# Editing a minibinder against D,D-heptose 1,7-bisphosphate phosphatase

The binder covered a surface of bacterial D,D-heptose 1,7-bisphosphate phosphatase made of a long helix, the exposed edge of a strand, and a neighbouring loop and second helix. Nonpolar patches lay there among charged side chains. Every structure and binding outcome described here was computed, and none was measured.

Target sequence: MNKSFFSRLRVILLDRDGVINQEPGPILNPDQFAMIPRSAEAVARINKKGWKCFVITNQAAIARGDLTKEVFEQITKKMHLELQMVGAHIDGQYFCPHHPDWKNGRRQTNSLPCLCRKPGTGMLEKASSDHGFVPQEAVFIGDTTTDFLAAADWGTSSIGVLTGNGGQDDKTSVFPNYWSDDLWSAVDFLLKNSD

Starting binder, 92 residues: MGKTLFKVSFEDEDGNSYSLEVLKYKRKDGEDGYALFISKMNNIEKEEVMQQHTIAIELSEEEAEEMVEIVKEIAEKVESLGYKVLKIEDSN

Folding the sequences together gives this model.
């Protein structure tokens, strides 16, 4: 990442699972949602810098019927409350409830793929359109090669974190522009280089 | 996680859902905190990309008591305008 990137940076795009919260398995109820240490504090530092912060998350468990929209809202409420406890906030959440093989808890065939599920770029495009930023003003922080491919295809830089999947999901061959131990370290790196 | 003091959820004619919730929670220092959560989610049946936006506003205890009464009045107004009320939670 060069000086031009840091001078233009104003938007932080986050995967949720494995970046904000721990992912020892699927997150299907609020009791399974636990913040990674200092994730809330990292978001508070994003907020204090004046950067916008958006969550970009695949939630295919909804398509599989393992997660209802109502329980997803309860998980989201817990995330916002954990953030509120340190004075942090997220400026918007974008999620994809789809899966090519599942709809309404049932397997499906001959479906058209949705436009939003990562590595597709639809959620990134929507956030960009809604909030008036371009890919060169953003960075995507993720834990999967799916995240890195979505970022690359949309034209934004990415930071991989070693939490969650740690880039070991083996779904794509795409690498991030930079590696950090966790969200806090990724944000610390960005802040130190953006002064 | 936190205790809902009052919440209303409702849906507009386009199927977008809204939530206003006053809640009490424990801060990390063990003291009580209060907040107003305002959320909007776009219509999951019509939209390809799902969006949820949430604003949290820190309140004092006294502001939370007043906000509960204000949100109750909003809930009544939403019903009287014919919007589809999805849920009301009251800690009474």
């Amino acid at each position: 990442m060069n000086k031009s990137f840091f001078s233009r940076l104003r938007v932080i795009l986050l995967d949720r699972d494995g970046v904000i919260n721990q992912e020892p398995g699927p997150i299907l109820n609020p009791d399974q949602f636990a913040m990674i240490p200092r994730s809330a504090e990292a978001v508070a530092r994003i907020n204090k810098k004046g950067w916008k912060c958006f969550v970009i998350t695949n939630q295919a468990a909804i398509a599989r019927g393992d997660l209802t929209k109502e329980v997803f809202e309860q998980i989201t409420k817990k995330m916002h409350l954990e953030l509120q406890m340190v004075g942090a906030h997220i400026d918007g959440q974008y999620f994809c409830p789809h899966h090519p093989d599942w709809k309404n808890g049932r397997r499906q065939t001959n479906s058209l793929p949705c436009l939003c599920r990562k590595p597709g770029t639809g959620m990134l495009e929507k956030a960009s359109s809604d909030h008036g930023f371009v890919p060169q003003e953003a960075v995507f922080i993720g834990d999967t090669t799916t995240d890195f491919l979505a970022a690359a295809d949309w034209g934004t830089s990415s930071i991989g974190v070693l939490t969650g999947n740690g880039g070991q999901d083996d779904k794509t061959s795409v690498f991030p522009n930079y590696w950090s131990d966790d969200l806090w370290s990724a944000v610390d790196f960005l802040l130190k280089n953006s002064d | 996680m936190g205790k809902t003091l009052f919440k209303v959820s409702f849906e507009d004619e386009d199927g977008n859902s809204y939530s206003l919730e006053v809640l009490k929670y424990k801060r990390k220092d063990g003291e009580d905190g209060y907040a107003l959560f305002i959320s909007k989610m776009n219509n999951i049946e019509k939209e390809e990309v799902m969006q949820q936006h949430t604003i949290a506003i820190e309140l004092s205890e006294e502001e939370a008591e007043e906000m509960v009464e204000i949100v109750k009045e909003i809930a009544e107004k939403v019903e009287s305008l014919g919007y589809k009320v999805l849920k009301i939670e009251d800690s009474n």

The binder's sheet lay across the target's long helix, around Lys77, His80 and Leu81. Binder residues Met50 and Gln52 formed backbone hydrogen bonds with Phe95 and Gln93 of the target's strand. Each design was made from, and compared with, the best one so far, called the template.

Design 1. Once Q51V was introduced, the binder was predicted to bind far more tightly. Gln51, on the binder's fourth strand, had rested against target Tyr94 and hydrogen-bonded to it and to Asp130. Valine gave up both bonds but lay against target Tyr94 and Lys126. It favors strand geometry and is easier to bury than an amide, which may explain the gain. This design became the template.

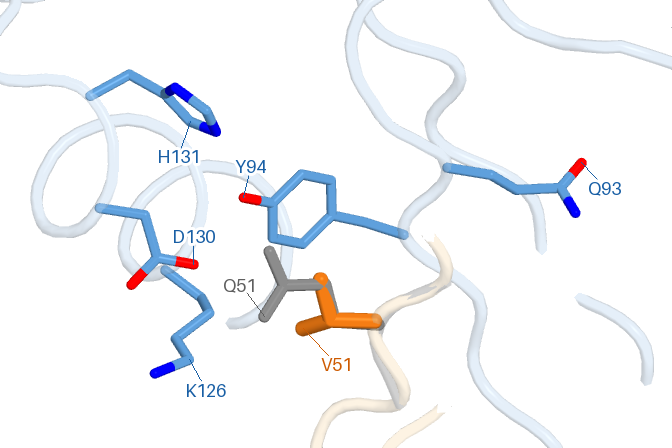
Q51V is shown with the old side chain gray, the new one orange, and target residues including Tyr94, Lys126 and Asp130 blue. Each close-up shows one of several predicted models, with close polar atoms joined by dashes; the discussion ignores those that don't recur across predictions.

Design 2. The predicted consequence of E48W with A56T was greatly weakened binding. The binder's loop residue Glu48 had touched target Cys114, Leu115 and Cys116 and hydrogen-bonded to the Leu115 backbone. Tryptophan lost that bond and lay against Leu115, Gly122 and Lys126. On the fourth strand, Thr56 replaced packing against target Gln84 with a hydrogen bond, while binder His53 lost its bond to the target's Asp91 backbone. Neither edit could be blamed alone.

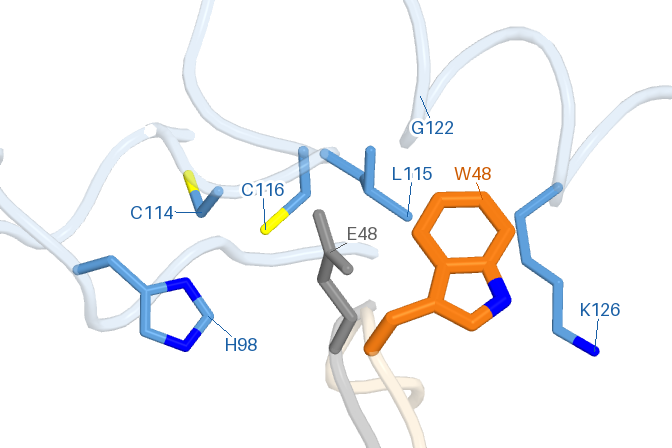
E48W is shown with target Cys114, Leu115, Cys116, Gly122 and Lys126.

Design 3. The F37Y variant was set against the template, and its modelled binding was inferior. Phe37, on the binder's third strand, had nestled against target Lys77, His80 and Leu81. Tyrosine added a hydrogen bond to the Lys77 backbone but lost Leu81, suggesting that accommodating the hydroxyl cost useful nonpolar contact.

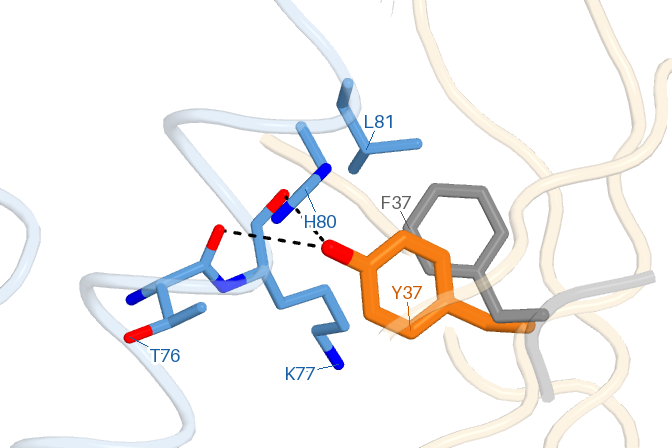
F37Y is shown beside target Lys77, His80 and Leu81.

Design 4. Consider E48D. Relative to the template, predicted affinity was neither raised nor lowered. The shorter acid kept the hydrogen bond to the target's Leu115 backbone but gave up packing against Cys114, Leu115 and Cys116, while binder Val49 picked up Cys116. The lost packing thus seemed dispensable or replaceable. The template kept Glu48.

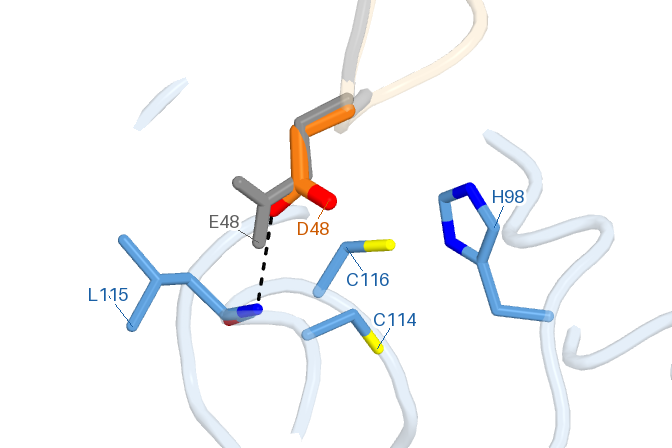
E48D is shown near target Cys114, Leu115 and Cys116.

Design 5. All told, the variant with Y25F and E48K was predicted to bind much more weakly. On the binder's second strand, Phe25 kept tyrosine's contact with target Met85 but exchanged Leu81 for Gln84. Binder Lys48 only grazed target His98, Leu115 and Cys116, without the backbone hydrogen bond. Either edit could have done the damage, and both were dropped.

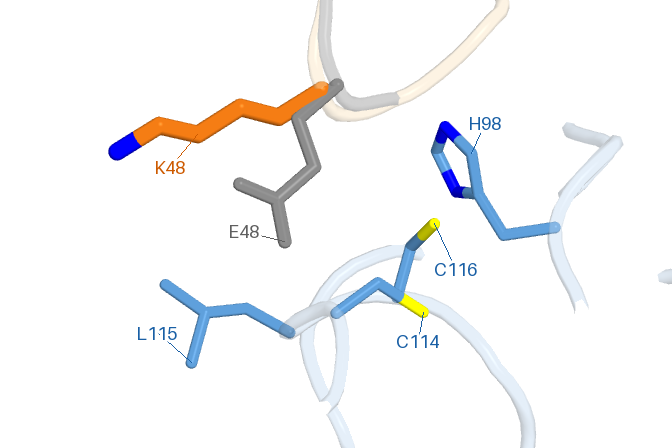
E48K is shown with target His98, Leu115 and Cys116.

Design 6. Once Y25R and F37D were introduced, the binder became a far weaker one in the prediction. Its Arg25 kept target Leu81 and hydrogen-bonded to Gln84, but left Met85. Its Asp37 made no lasting contact where phenylalanine had touched three helix residues, and its Leu23 also came away from target Leu81. Losing the ring was a plausible cause, although the pair did not isolate it.

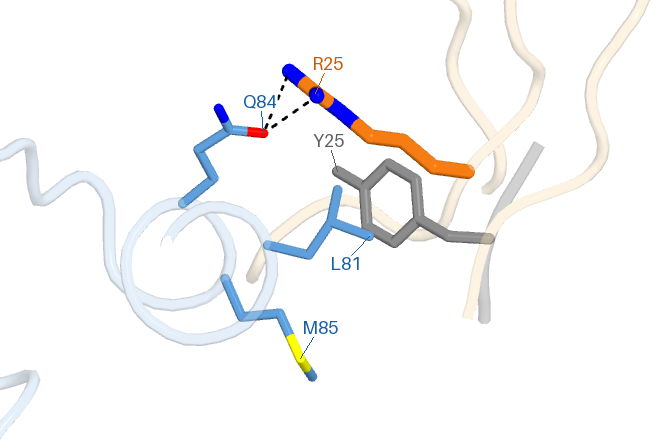
Y25R is shown beside target Leu81, Gln84 and Met85.

Design 7. Set against the template, the Y25W variant showed inferior computed binding. Tyrosine had spanned target Leu81 and Met85, whereas tryptophan held only Leu81, and binder Met1 lost target Glu82 and Met85. The larger ring apparently fitted this end of the helix less well in this template.

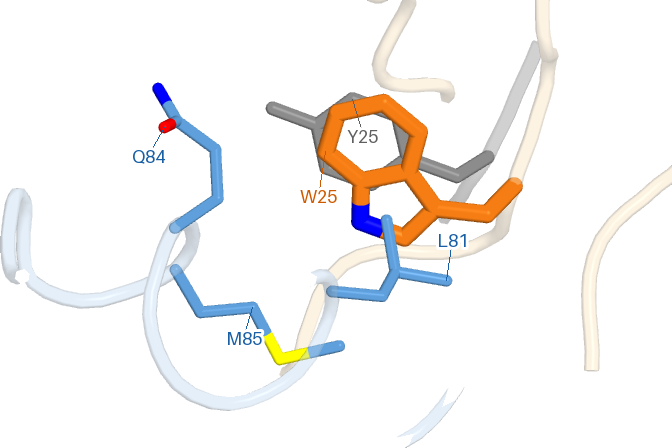
Y25W is shown with target Leu81, Gln84 and Met85.

Design 8. Consider M41I. Relative to the template, expected affinity was lowered. Met41, on the binder's third strand, had bridged Lys69, Phe72 and Glu73 of the target's helix and Phe95 of its strand. Isoleucine retained only Lys69 and Phe95. It is also nonpolar, but shorter and branched near the backbone, so reach probably mattered.

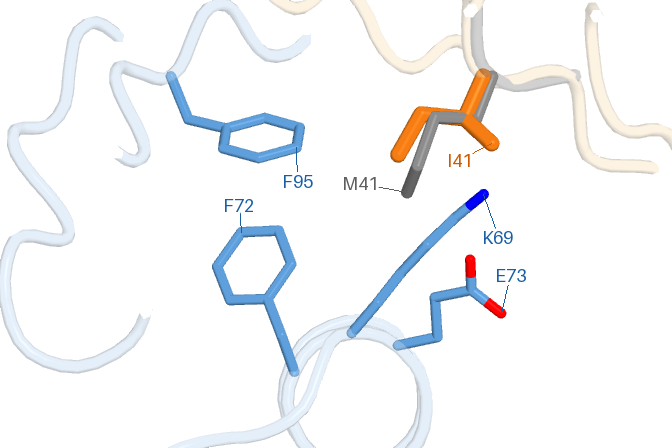
M41I is shown among target Lys69, Phe72, Glu73 and Phe95.

Design 9. All told, the M41V variant bound more weakly in the prediction. Valine merely brushed target Glu73 and lost the rest of methionine's contacts. This supported the inference that the site needed a long, flexible side chain, and Met41 stayed.

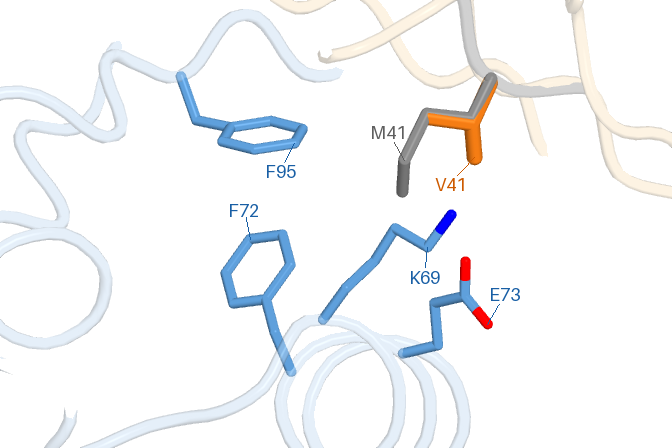
M41V is shown with target Lys69, Phe72, Glu73 and Phe95.

Design 10. With M50P introduced, the binder was predicted to bind more tightly. In the loop just before the fourth strand, proline kept methionine's backbone hydrogen bond with target Phe95 and its packing against Phe95 and Pro97. Elsewhere, binder Glu11 gained a salt bridge to target Lys69, and binder Ile44 and Val49 reached target Phe95 and Cys116, respectively. A compact residue may have let the loop settle better. This became the template, carrying Q51V and M50P.

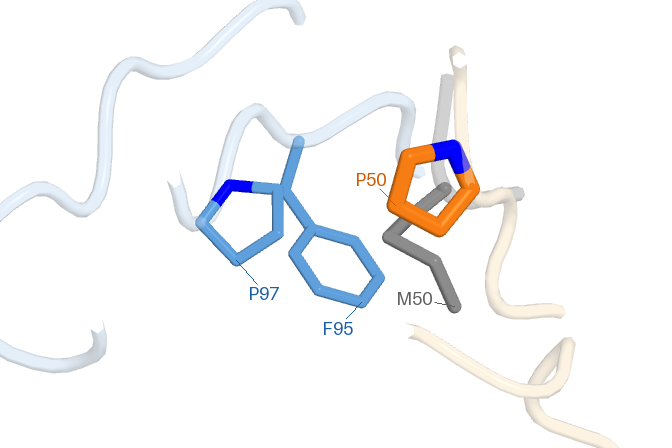
M50P is shown against target Phe95 and Pro97.

Design 11. The computed consequence of A35V with E48M was strengthened binding. Ala35, on the binder's third strand, had made no stable contact, but valine reached target Leu81. Binder Met48 stayed against target Leu115 without glutamate's hydrogen bond to the backbone. Both edits set a nonpolar side chain against a leucine, and their contributions could not be separated. Both joined the template.

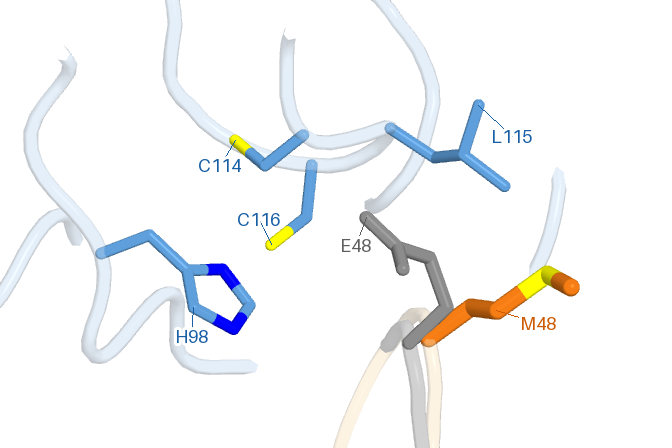
E48M is shown near target Cys114, Leu115 and Cys116.

Design 12. Y25W was tried again and set against the new template, and its predicted binding was indistinguishable. This time tryptophan preserved tyrosine's contacts with both target Leu81 and Met85. Keeping Met85 may explain the contrast with design 7, a reminder that an edit's effect can depend on its surroundings. The template retained Tyr25.

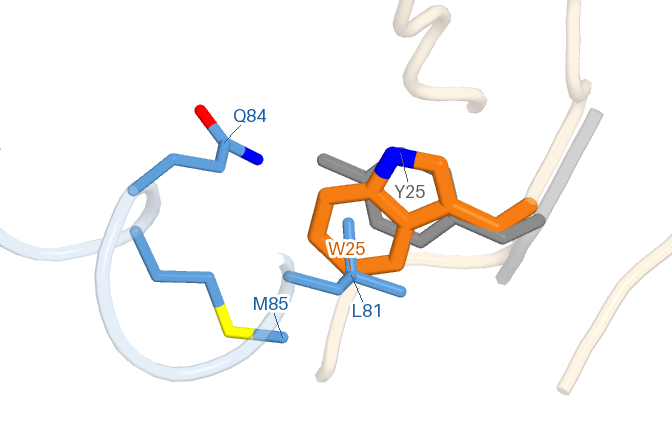
Y25W is shown beside target Leu81, Gln84 and Met85.

Design 13. Consider F37E with Q52W. Relative to the template, modelled affinity was sharply lowered. Binder Glu37 hydrogen-bonded to target His80 but abandoned Lys77 and Leu81. On the fourth strand, Trp52 kept the backbone pairing with target Gln93 and touched Glu73 and Thr76, but lost glutamine's side-chain bonds to Thr76 and Gln93 and its contact with Phe95. Charge at a nonpolar site and bulk at a polar one could each have contributed.

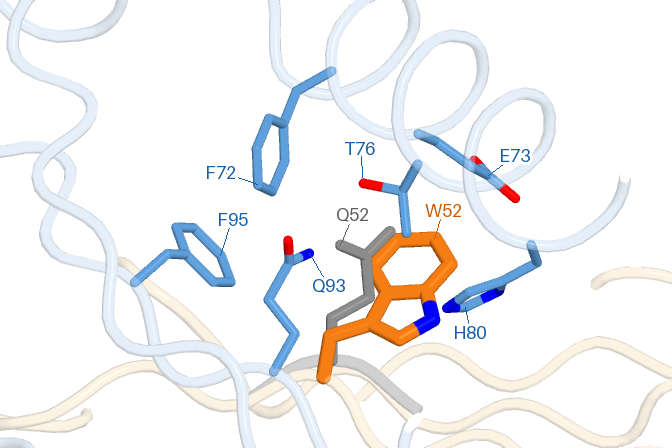
Q52W is shown among target Glu73, Thr76, Gln93 and Phe95.

Design 14. All told, the P50G variant was predicted to bind about as well as the template. Glycine kept the backbone hydrogen bond with target Phe95 while losing proline's packing against Phe95 and Pro97. Proline's earlier advantage may therefore have owed more to small size or backbone shape than to packing or rigidity. Pro50 was kept.

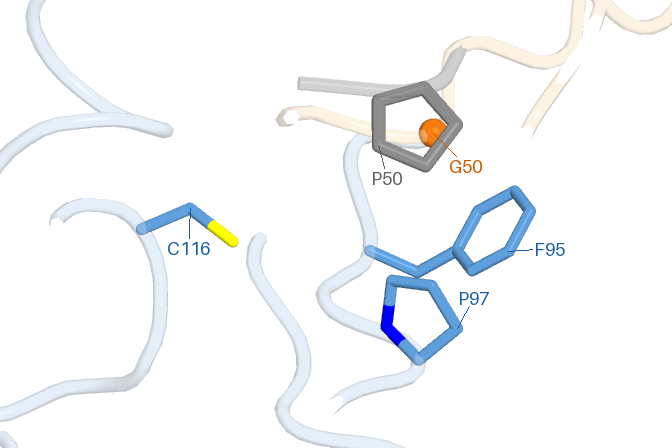
P50G is shown with target Phe95, Pro97 and Cys116.

Design 15. Once P50Y was introduced, predicted binding became far weaker. Tyrosine retained the backbone bond and touched target Phe95 and Pro97 just as proline had, so its contacts did not explain the loss. A bulky ring may have strained the binder's loop, consistent with proline and glycine both faring better than methionine.

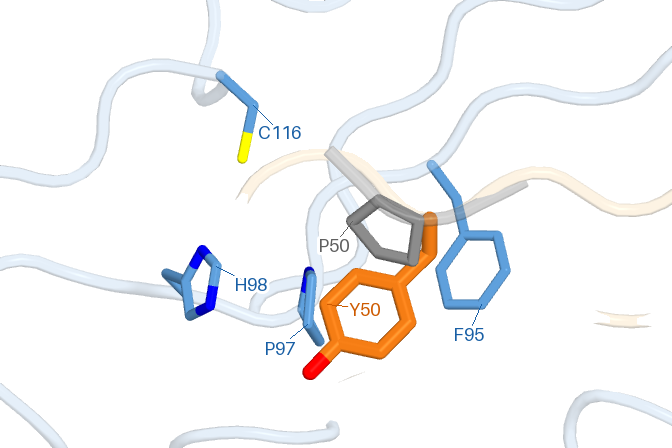
P50Y is shown near target Phe95, Pro97 and His98.

Design 16. The expected consequence of F37L was weakened binding. Leucine still touched target Lys77 but no longer reached Leu81, although binder Leu23 gained that contact. Every replacement tried for Phe37 lost Leu81, which suggested that the shape of the plain ring mattered along with its nonpolar character.

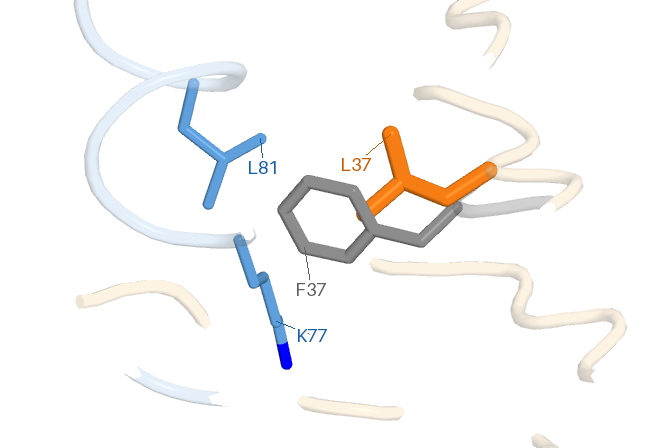
F37L is shown beside target Lys77 and Leu81.

Design 17. The E45R variant was set against the template, and its computed binding was essentially the same. The binder's loop residue Glu45 had only skimmed target Asn104, and arginine found no steady partner. The charge reversal probably mattered little because it lay at the rim of the interface. It was not carried forward.

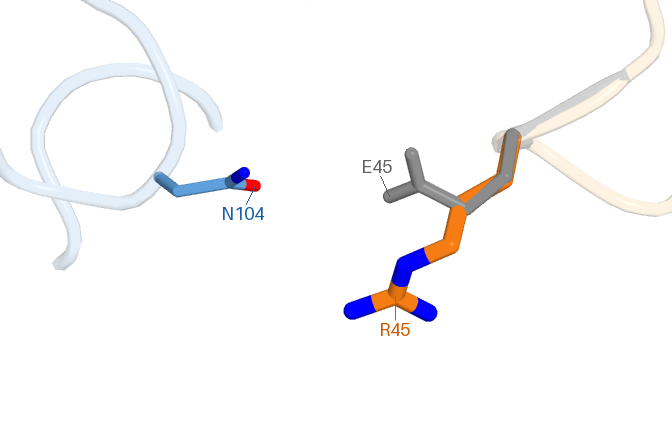
E45R is shown with target Asn104.

The best overall was design 11, which carried A35V, E48M, M50P and Q51V. It was predicted to bind far better than the starting binder, and its interface was modelled with confidence.

Final sequence: MGKTLFKVSFEDEDGNSYSLEVLKYKRKDGEDGYVLFISKMNNIEKEMVPVQHTIAIELSEEEAEEMVEIVKEIAEKVESLGYKVLKIEDSN

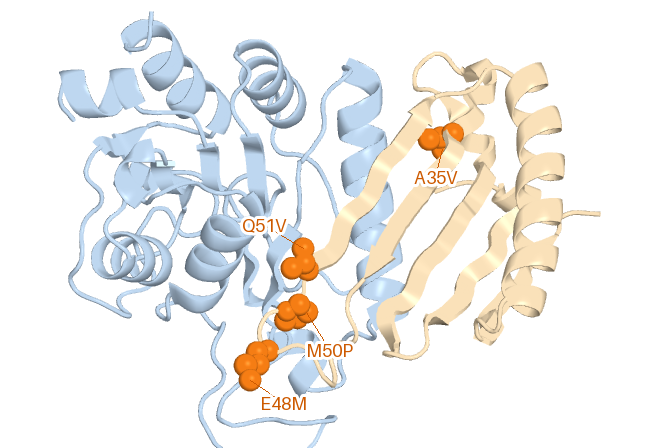
The whole final complex is shown with the target pale blue, the binder pale orange, and the side chains that differ from the start as orange spheres.

Along the target's strand, the predictions favored backbone pairing from binder positions 50 and 52 to Phe95 and Gln93. They preferred proline or glycine at 50, and valine at 51 against target Tyr94. Glutamine at 52 supplied hydrogen bonds to target Thr76 and Gln93, though it was never edited alone. At binder position 48, either a bond to the target's Leu115 backbone from an acid or packing from methionine appeared acceptable.

Along the target's long helix, the predictions favored phenylalanine at binder position 37 across Lys77 and Leu81, and the long methionine at 41 reaching Phe72 and Phe95. Binder Tyr25 and Val35 added cover over target Leu81, with Val35 tested only alongside Met48. The predictions argued against shorter, branched side chains at 41, tyrosine or leucine at 37, and tyrosine at 50, while tryptophan at 25 offered no gain. Acids at 37, lysine or tryptophan at 48, and tryptophan at 52 also looked best avoided, though that evidence came only from paired edits.